# Mutating a minibinder against the GGA3 VHS domain

The target is the VHS domain of human ADP-ribosylation factor-binding protein GGA3.

Target sequence: ATNPSNRQEDWEYIIGFCDQINKELEGPQIAVRLLAHKIQSPQEWEALQALTVLEACMKNCGRRFHNEVGKFRFLNELIKVVSPKYLGDRVSEKVKTKVIELLYSWTMALPEEAKIKDAYHMLKRQGIVQS

Starting binder: PLTREQLLALLSEDDDPAAAEAAAESMGGSFVANFVRHILRRDASFWATIPDPAERRRVRRFPRRTRRRVRRRLLRRRGLD

Folding the sequences together gives this model.
Amino acid sequence: ATNPSNRQEDWEYIIGFCDQINKELEGPQIAVRLLAHKIQSPQEWEALQALTVLEACMKNCGRRFHNEVGKFRFLNELIKVVSPKYLGDRVSEKVKTKVIELLYSWTMALPEEAKIKDAYHMLKRQGIVQS
Amino acid sequence: PLTREQLLALLSEDDDPAAAEAAAESMGGSFVANFVRHILRRDASFWATIPDPAERRRVRRFPRRTRRRVRRRLLRRRGLD
Repeated sequence: ATNPSNRQEDWEYIIGFCDQINKELEGPQIAVRLLAHKIQSPQEWEALQALTVLEACMKNCGRRFHNEVGKFRFLNELIKVVSPKYLGDRVSEKVKTKVIELLYSWTMALPEEAKIKDAYHMLKRQGIVQS
Repeated sequence: PLTREQLLALLSEDDDPAAAEAAAESMGGSFVANFVRHILRRDASFWATIPDPAERRRVRRFPRRTRRRVRRRLLRRRGLD
């Protein structure tokens, strides 16, 4: 049992965001830019919120959104968050763990997006992700 | 659940940061609701990444239209149209 009203309102936000992404010609490009900006926030709560929304959008938006996430233009921004060379020493372990978990899950759920696998394997070769 | 007044304040199209922040504080909340309030908010650091005015105009509409669409869906779902 749950409070379905609260869960339905969460879905309305996600559906509304995804619908607008799919309706706009440049919607996916704009959305990933907004998300990347907030994921790189120095405030942990903003970064975690943005990652939760990104996860929900990957499950609920269409192929155009998946294609934009699967480009290095976006994937590089996630790599910067976990890499000590870039932002990783200034980012909380919670945020870094969530980024790595999402990348891994997408290698399984979206095998057609080859660059996601490339990004994940790069992090393994660099020792950021442990086997 | 959000009251009618809280929902209308949260989803206002007005660019009033103090009112939006007060509404956000009063509601607690869902990560998704906070996304609408905070991530779609166009702050100075975001705009610094888009120096081209023509691109800024194209980007400006998306958060505003998203906020409007989400508002319509939530009000309709609650029967507060």

Every structure and binding outcome here is a computed prediction, not a measurement.

## Serine 45 to glutamate, arginine 69 to glutamate, arginine 77 to leucine

With these mutations, the binder is predicted to bind less readily than the starting design, which remains the current lead. Originally, binder Ser45 hydrogen-bonds to target His37, Arg69 lies against target Asp19 and Gln20, and Arg77 meets target Gln8 and Glu12. The variant has no reliable pose, so repulsion between its Glu69 and target Asp19 is only a possible cause.

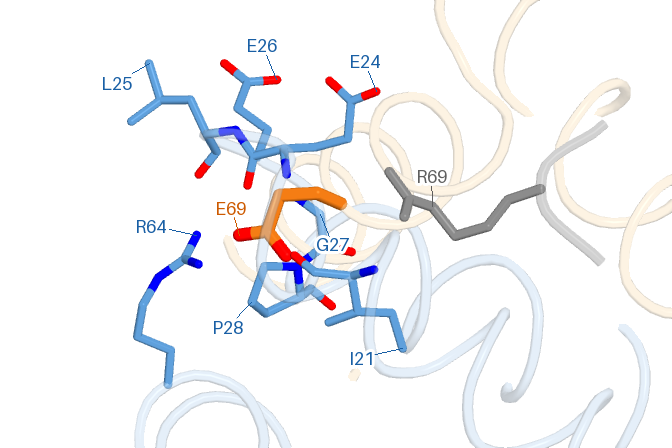
Arginine 69 to glutamate, overlaid on the earlier pose, with the old side chain gray, the new one orange and target residues including Ile21 and Glu24 blue. These views use one predicted model apiece and draw its polar contacts as dashes; the discussion ignores those that don't recur across predictions.

## Aspartate 43 to phenylalanine, isoleucine 50 to tryptophan, arginine 58 to aspartate

Against the current lead, this variant loses on predicted affinity. It cannot be placed confidently on the target. Binder Arg58 had formed a salt bridge with target Glu26, which an aspartate could repel. The two loop mutations also add bulk near target His37, Lys38 and Arg33, so any of the three may contribute.

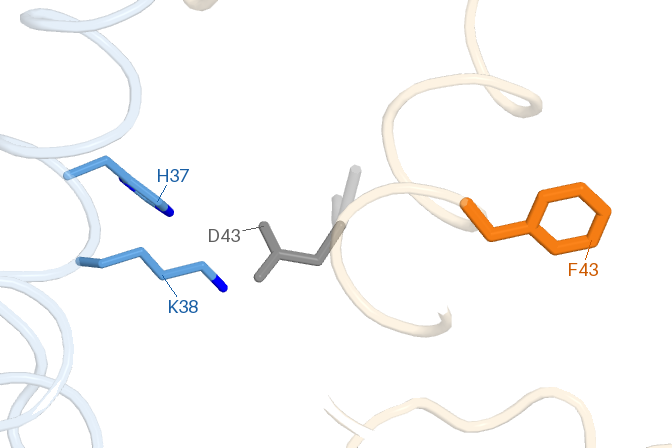
Aspartate 43 to phenylalanine, overlaid on the earlier pose, with target His37 and Lys38.

## Valine 70 to isoleucine

Once this mutation is made, the binder is expected to grip more tightly than the current lead does. In helix 5, both side chains rest on target Tyr13 and Gly16. Glycine has no side chain, so isoleucine's extra methyl group plausibly fills spare room above it. Ile70 is carried forward.

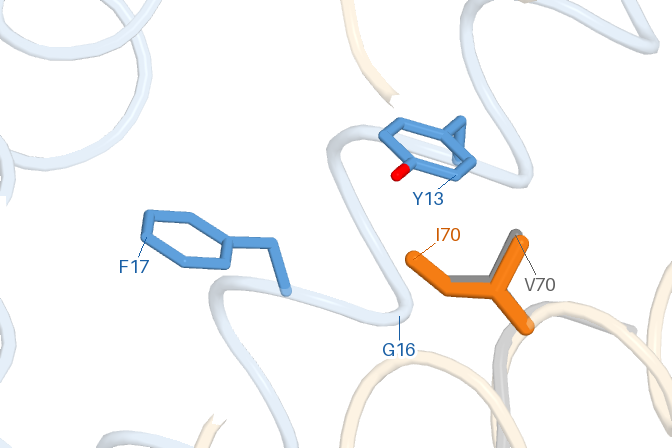
Valine 70 to isoleucine, with target Tyr13, Gly16 and Phe17.

## Histidine 38 to leucine, arginine 42 to proline

I'd call this pair a winner for predicted binding, by a wide margin. In helix 3, binder His38 touched target Trp45 and Glu46 and made a backbone hydrogen bond to target Lys38. Leucine nestles against all three plus target Gln49, probably suiting the tryptophan ring and the carbon stretches of its neighbors.

In the following loop, binder Arg42 had no lasting contact, whereas proline reaches target Leu34 and may also stiffen the turn. Both mutations join the current lead.

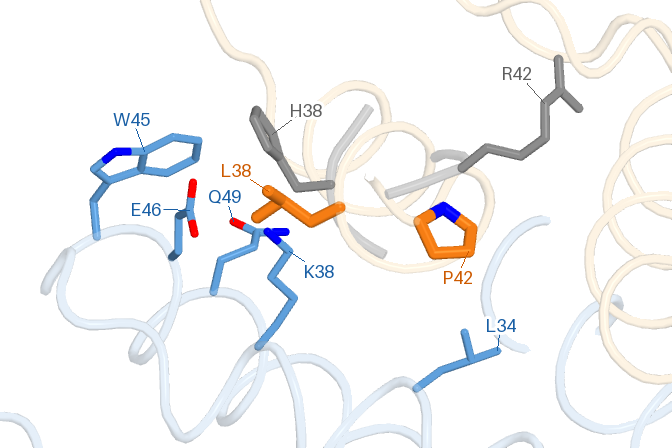
Histidine 38 to leucine and arginine 42 to proline, with target Leu34, Lys38, Trp45, Glu46 and Gln49.

## Leucine 10 to phenylalanine, glutamate 55 to tyrosine

The short version for this pair: weaker predicted binding. Binder Glu55, in helix 5, formed a salt bridge with target Arg33, which the uncharged tyrosine only grazes. Binder position 10 hardly engages the target with either side chain, making the lost charge pair the likelier cause.

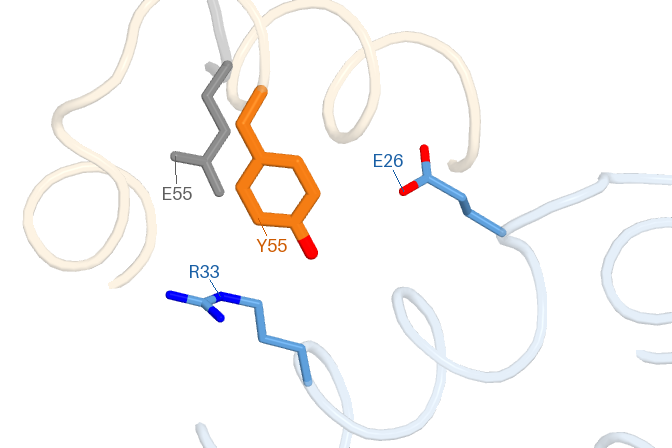
Glutamate 55 to tyrosine, with target Glu26 and Arg33.

## Phenylalanine 31 to glycine, leucine 38 to histidine, arginine 77 to phenylalanine

With these three, the binder is predicted to bind about as before, and the current lead stays. Binder Gly31 keeps a backbone hydrogen bond to target Gln49 but loses the ring's packing there and on Thr52 and Val53. Binder His38 gives up target Gln49 and hydrogen-bonds to Glu46. Binder Phe77 still touches target Gln8 and Glu12, without arginine's polar bonds. A tie like this can hide opposing effects.

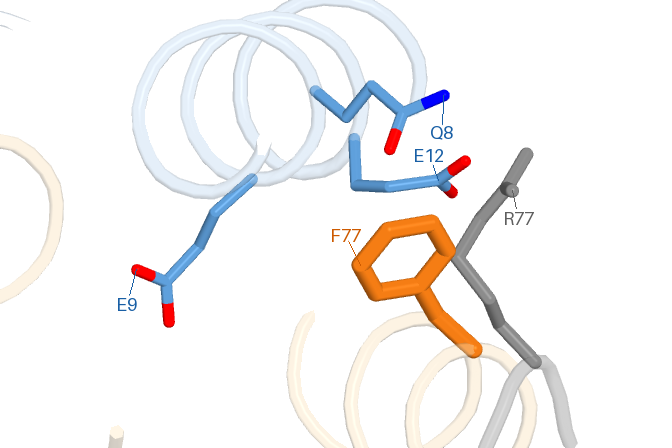
Arginine 77 to phenylalanine, with target Gln8, Glu9 and Glu12.

## Leucine 38 to histidine

Against the current lead, this single reversal loses on modeled affinity. Histidine keeps target Lys38 and Trp45 but drops Glu46 and Gln49, supporting leucine as the better fit. Because the previous variant tied despite carrying this mutation, its other two mutations probably compensated between them.

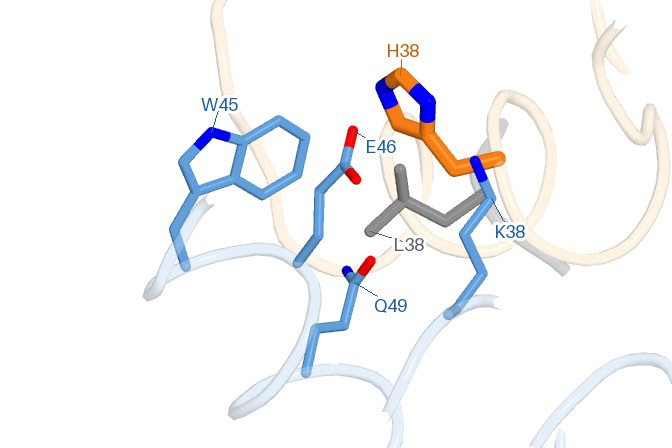
Leucine 38 to histidine, with target Lys38, Trp45, Glu46 and Gln49.

## Aspartate 43 to serine, arginine 69 to glutamate

Once both mutations are made, the binder is expected to hold on more loosely than the current lead does. Serine removes the binder loop's salt bridge to target Lys38. Binder Glu69 loses arginine's hydrogen bond to target Gln20 and brings a negative charge close to target Asp19. Both look electrostatically costly, though their shares cannot be separated.

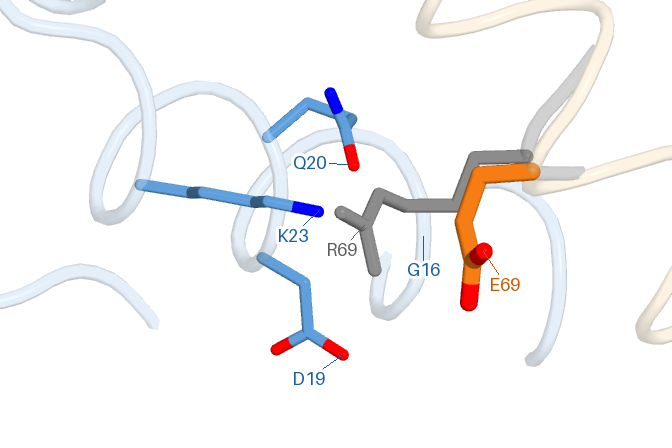
Arginine 69 to glutamate, with target Gly16, Asp19, Gln20 and Lys23.

## Phenylalanine 31 to methionine, glutamate 55 to phenylalanine, isoleucine 70 to lysine

I'd call this trio a heavy loser for predicted binding. No trustworthy pose emerges, leaving only the old contacts as clues. Binder Lys70 would put a charge where isoleucine covered target Tyr13 and Gly16, Phe55 cannot form the salt bridge to target Arg33, and Met31 replaces the ring beside target Val53.

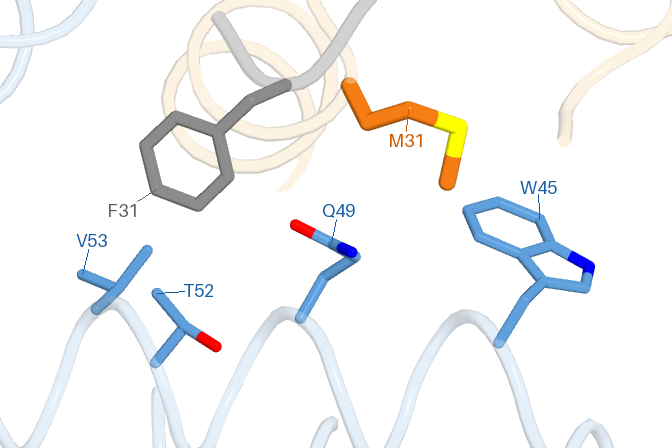
Phenylalanine 31 to methionine, with target Trp45, Gln49, Thr52 and Val53.

## Phenylalanine 35 to tyrosine

In short, expect worse binding from this mutation. Binder Phe35, in helix 3, sits among target Tyr13, Phe17 and Val53, and tyrosine loses the Phe17 contact. The only chemical difference is a hydroxyl, which suggests that this hydrophobic patch accommodates a polar group poorly.

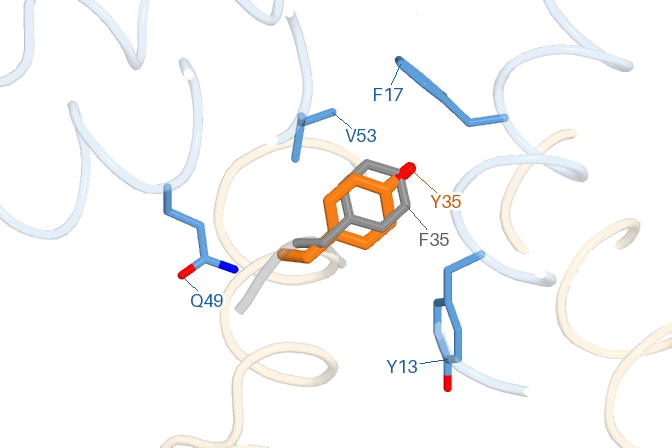
Phenylalanine 35 to tyrosine, with target Tyr13, Phe17, Gln49 and Val53.

## Phenylalanine 62 to lysine, arginine 77 to glutamine

With this pair, the binder is predicted to bind far less readily, and its placement becomes uncertain. Binder Phe62, in helix 5, had occupied a largely hydrophobic site including target Phe17, Ile21, Ile30, Ala31 and Leu34. Burying a lysine there is probably expensive, although glutamine also removes binder Arg77's salt bridge to target Glu12.

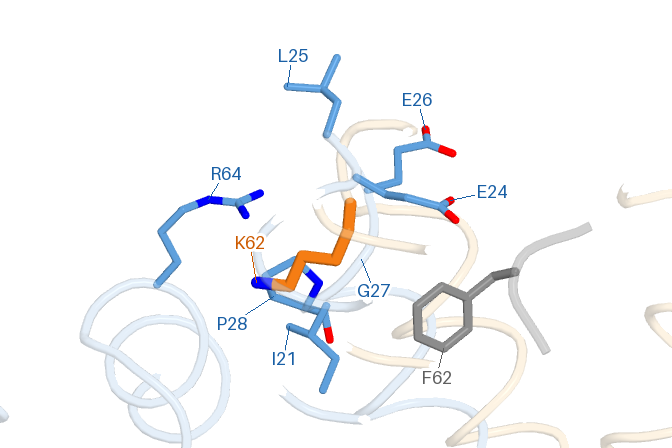
Phenylalanine 62 to lysine, overlaid on the earlier pose, with target residues including Ile21, Glu24 and Gly27.

## Leucine 11 to methionine, phenylalanine 35 to tyrosine

Against the current lead, this variant loses on computed affinity. Binder Met11 touches target Tyr13, as leucine did. Binder Tyr35 now keeps all three of phenylalanine's partners and hydrogen-bonds to the backbone of target Tyr13. These contacts do not explain the loss; perhaps the new bond fails to repay stripping water from the hydroxyl.

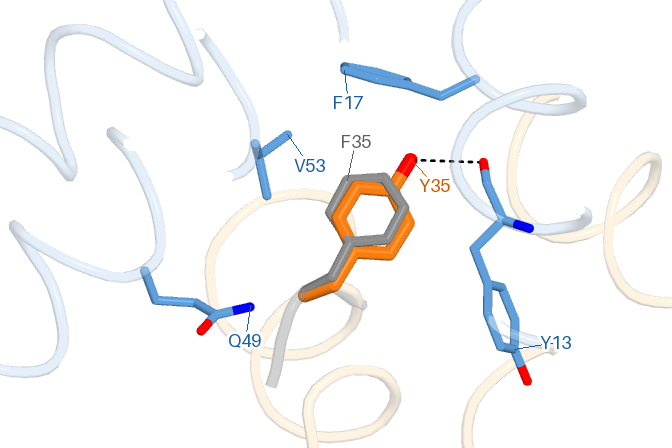
Phenylalanine 35 to tyrosine, alongside target Tyr13, Phe17, Gln49 and Val53.

## Leucine 10 to tryptophan, isoleucine 50 to aspartate, glutamate 55 to aspartate

Once these are made, the binder is expected to grip far more loosely than the current lead does. There is no dependable pose to inspect. Binder Ile50 and Glu55 had held target Arg33 through packing and a salt bridge. Aspartate offers little nonpolar surface and less reach than glutamate, so complementary charge may not suffice. The bulky binder Trp10 could also disturb helix 1.

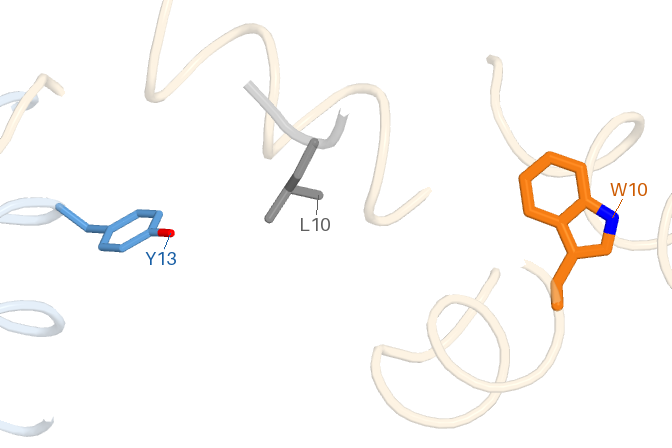
Leucine 10 to tryptophan, overlaid on the earlier pose, with target Tyr13.

## Phenylalanine 35 to tyrosine, arginine 69 to glutamate

I'd call this combination a loser for modeled binding. Binder Tyr35 again bonds to the backbone of target Tyr13, while binder Glu69 loses target Gly16, Asp19 and the hydrogen bond to Gln20. Tyrosine already loses on its own, so the glutamate's contribution is uncertain.

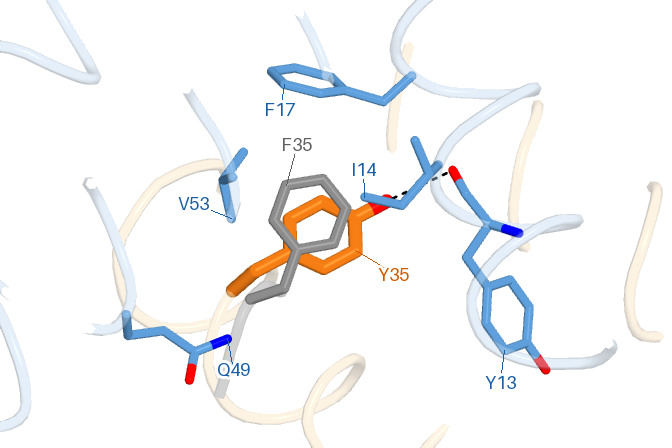
Phenylalanine 35 to tyrosine, with target residues including Tyr13, Ile14 and Phe17.

## Phenylalanine 31 to histidine, leucine 38 to tryptophan

The short version here: binding is predicted to weaken. Binder His31 touches target Tyr13 instead of Gln49, Thr52 and Val53. Binder Trp38 keeps target Trp45 and Glu46 but misses Gln49, as histidine did at that position. A flat ring may fit this site less well than branched leucine, though either mutation could be responsible.

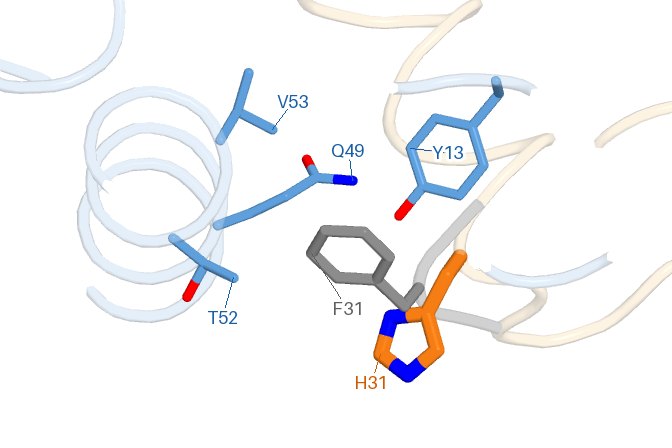
Phenylalanine 31 to histidine, with target Tyr13, Gln49, Thr52 and Val53.

## Phenylalanine 31 to glycine, arginine 77 to phenylalanine, arginine 78 to tyrosine

With these mutations, the binder is predicted to bind more readily than the current lead. Binder Gly31 gives up the ring's contacts and makes a backbone hydrogen bond to target Tyr13. At the end of helix 5, salt bridges to target Glu12 and Glu9 disappear. Binder Phe77 still lies across target Gln8, Glu9 and Glu12, and binder Tyr78 both touches Glu9 and hydrogen-bonds to it.

Exposed salt bridges often contribute little, so aromatic packing may be a good trade here. No single mutation can take the credit, but the result fits the earlier sign that Gly31 and Phe77 together offset the loss of Leu38. All three are kept.

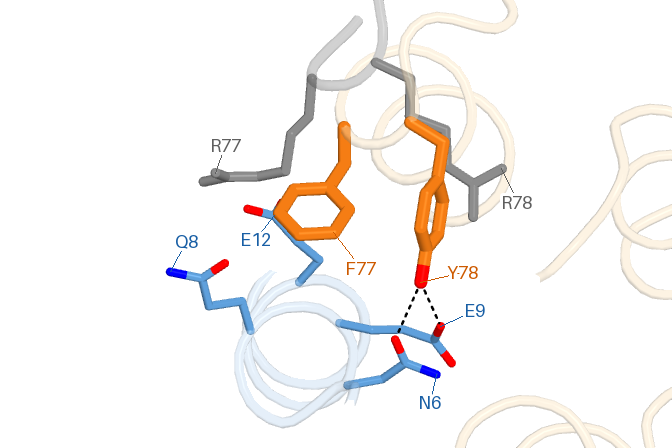
Arginine 77 to phenylalanine and arginine 78 to tyrosine, with target Asn6, Gln8, Glu9 and Glu12.

## The resulting design and what the target favors

That last variant is the best overall, with far stronger predicted binding than the start. It differs by carrying Gly31, Leu38, Pro42, Ile70, Phe77 and Tyr78.

Final binder: PLTREQLLALLSEDDDPAAAEAAAESMGGSGVANFVRLILRPDASFWATIPDPAERRRVRRFPRRTRRRIRRRLLRFYGLD

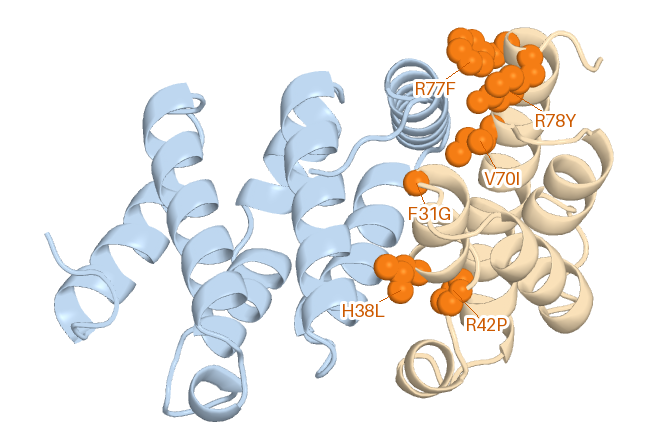
The whole final complex, with the target pale blue, the binder pale orange and side chains that differ from the start as orange spheres.

The predictions favor a hydrophobic center built from binder helices 3 and 5. Phe35 covers target Tyr13, Phe17 and Val53, while Phe62 fills the site around target Ile21, Ile30 and Leu34. Single mutations support isoleucine over valine at binder position 70, above target Gly16, and leucine over histidine at 38, beside target Trp45.

Around that center, they favor keeping binder Asp43 paired with target Lys38, Glu55 with target Arg33, and Arg69 beside target Asp19 and Gln20. They also favor designs with Gly31, a loop proline at 42 and aromatics at 77 and 78. All these preferences, like that for Phe62, rest on combined mutations.

The predictions argue against a hydroxyl on the ring at binder position 35, even when it finds a hydrogen bond. They also disfavor the variants with lysine at 62 or 70, glutamate at 69, or a shortened or uncharged side chain at 55.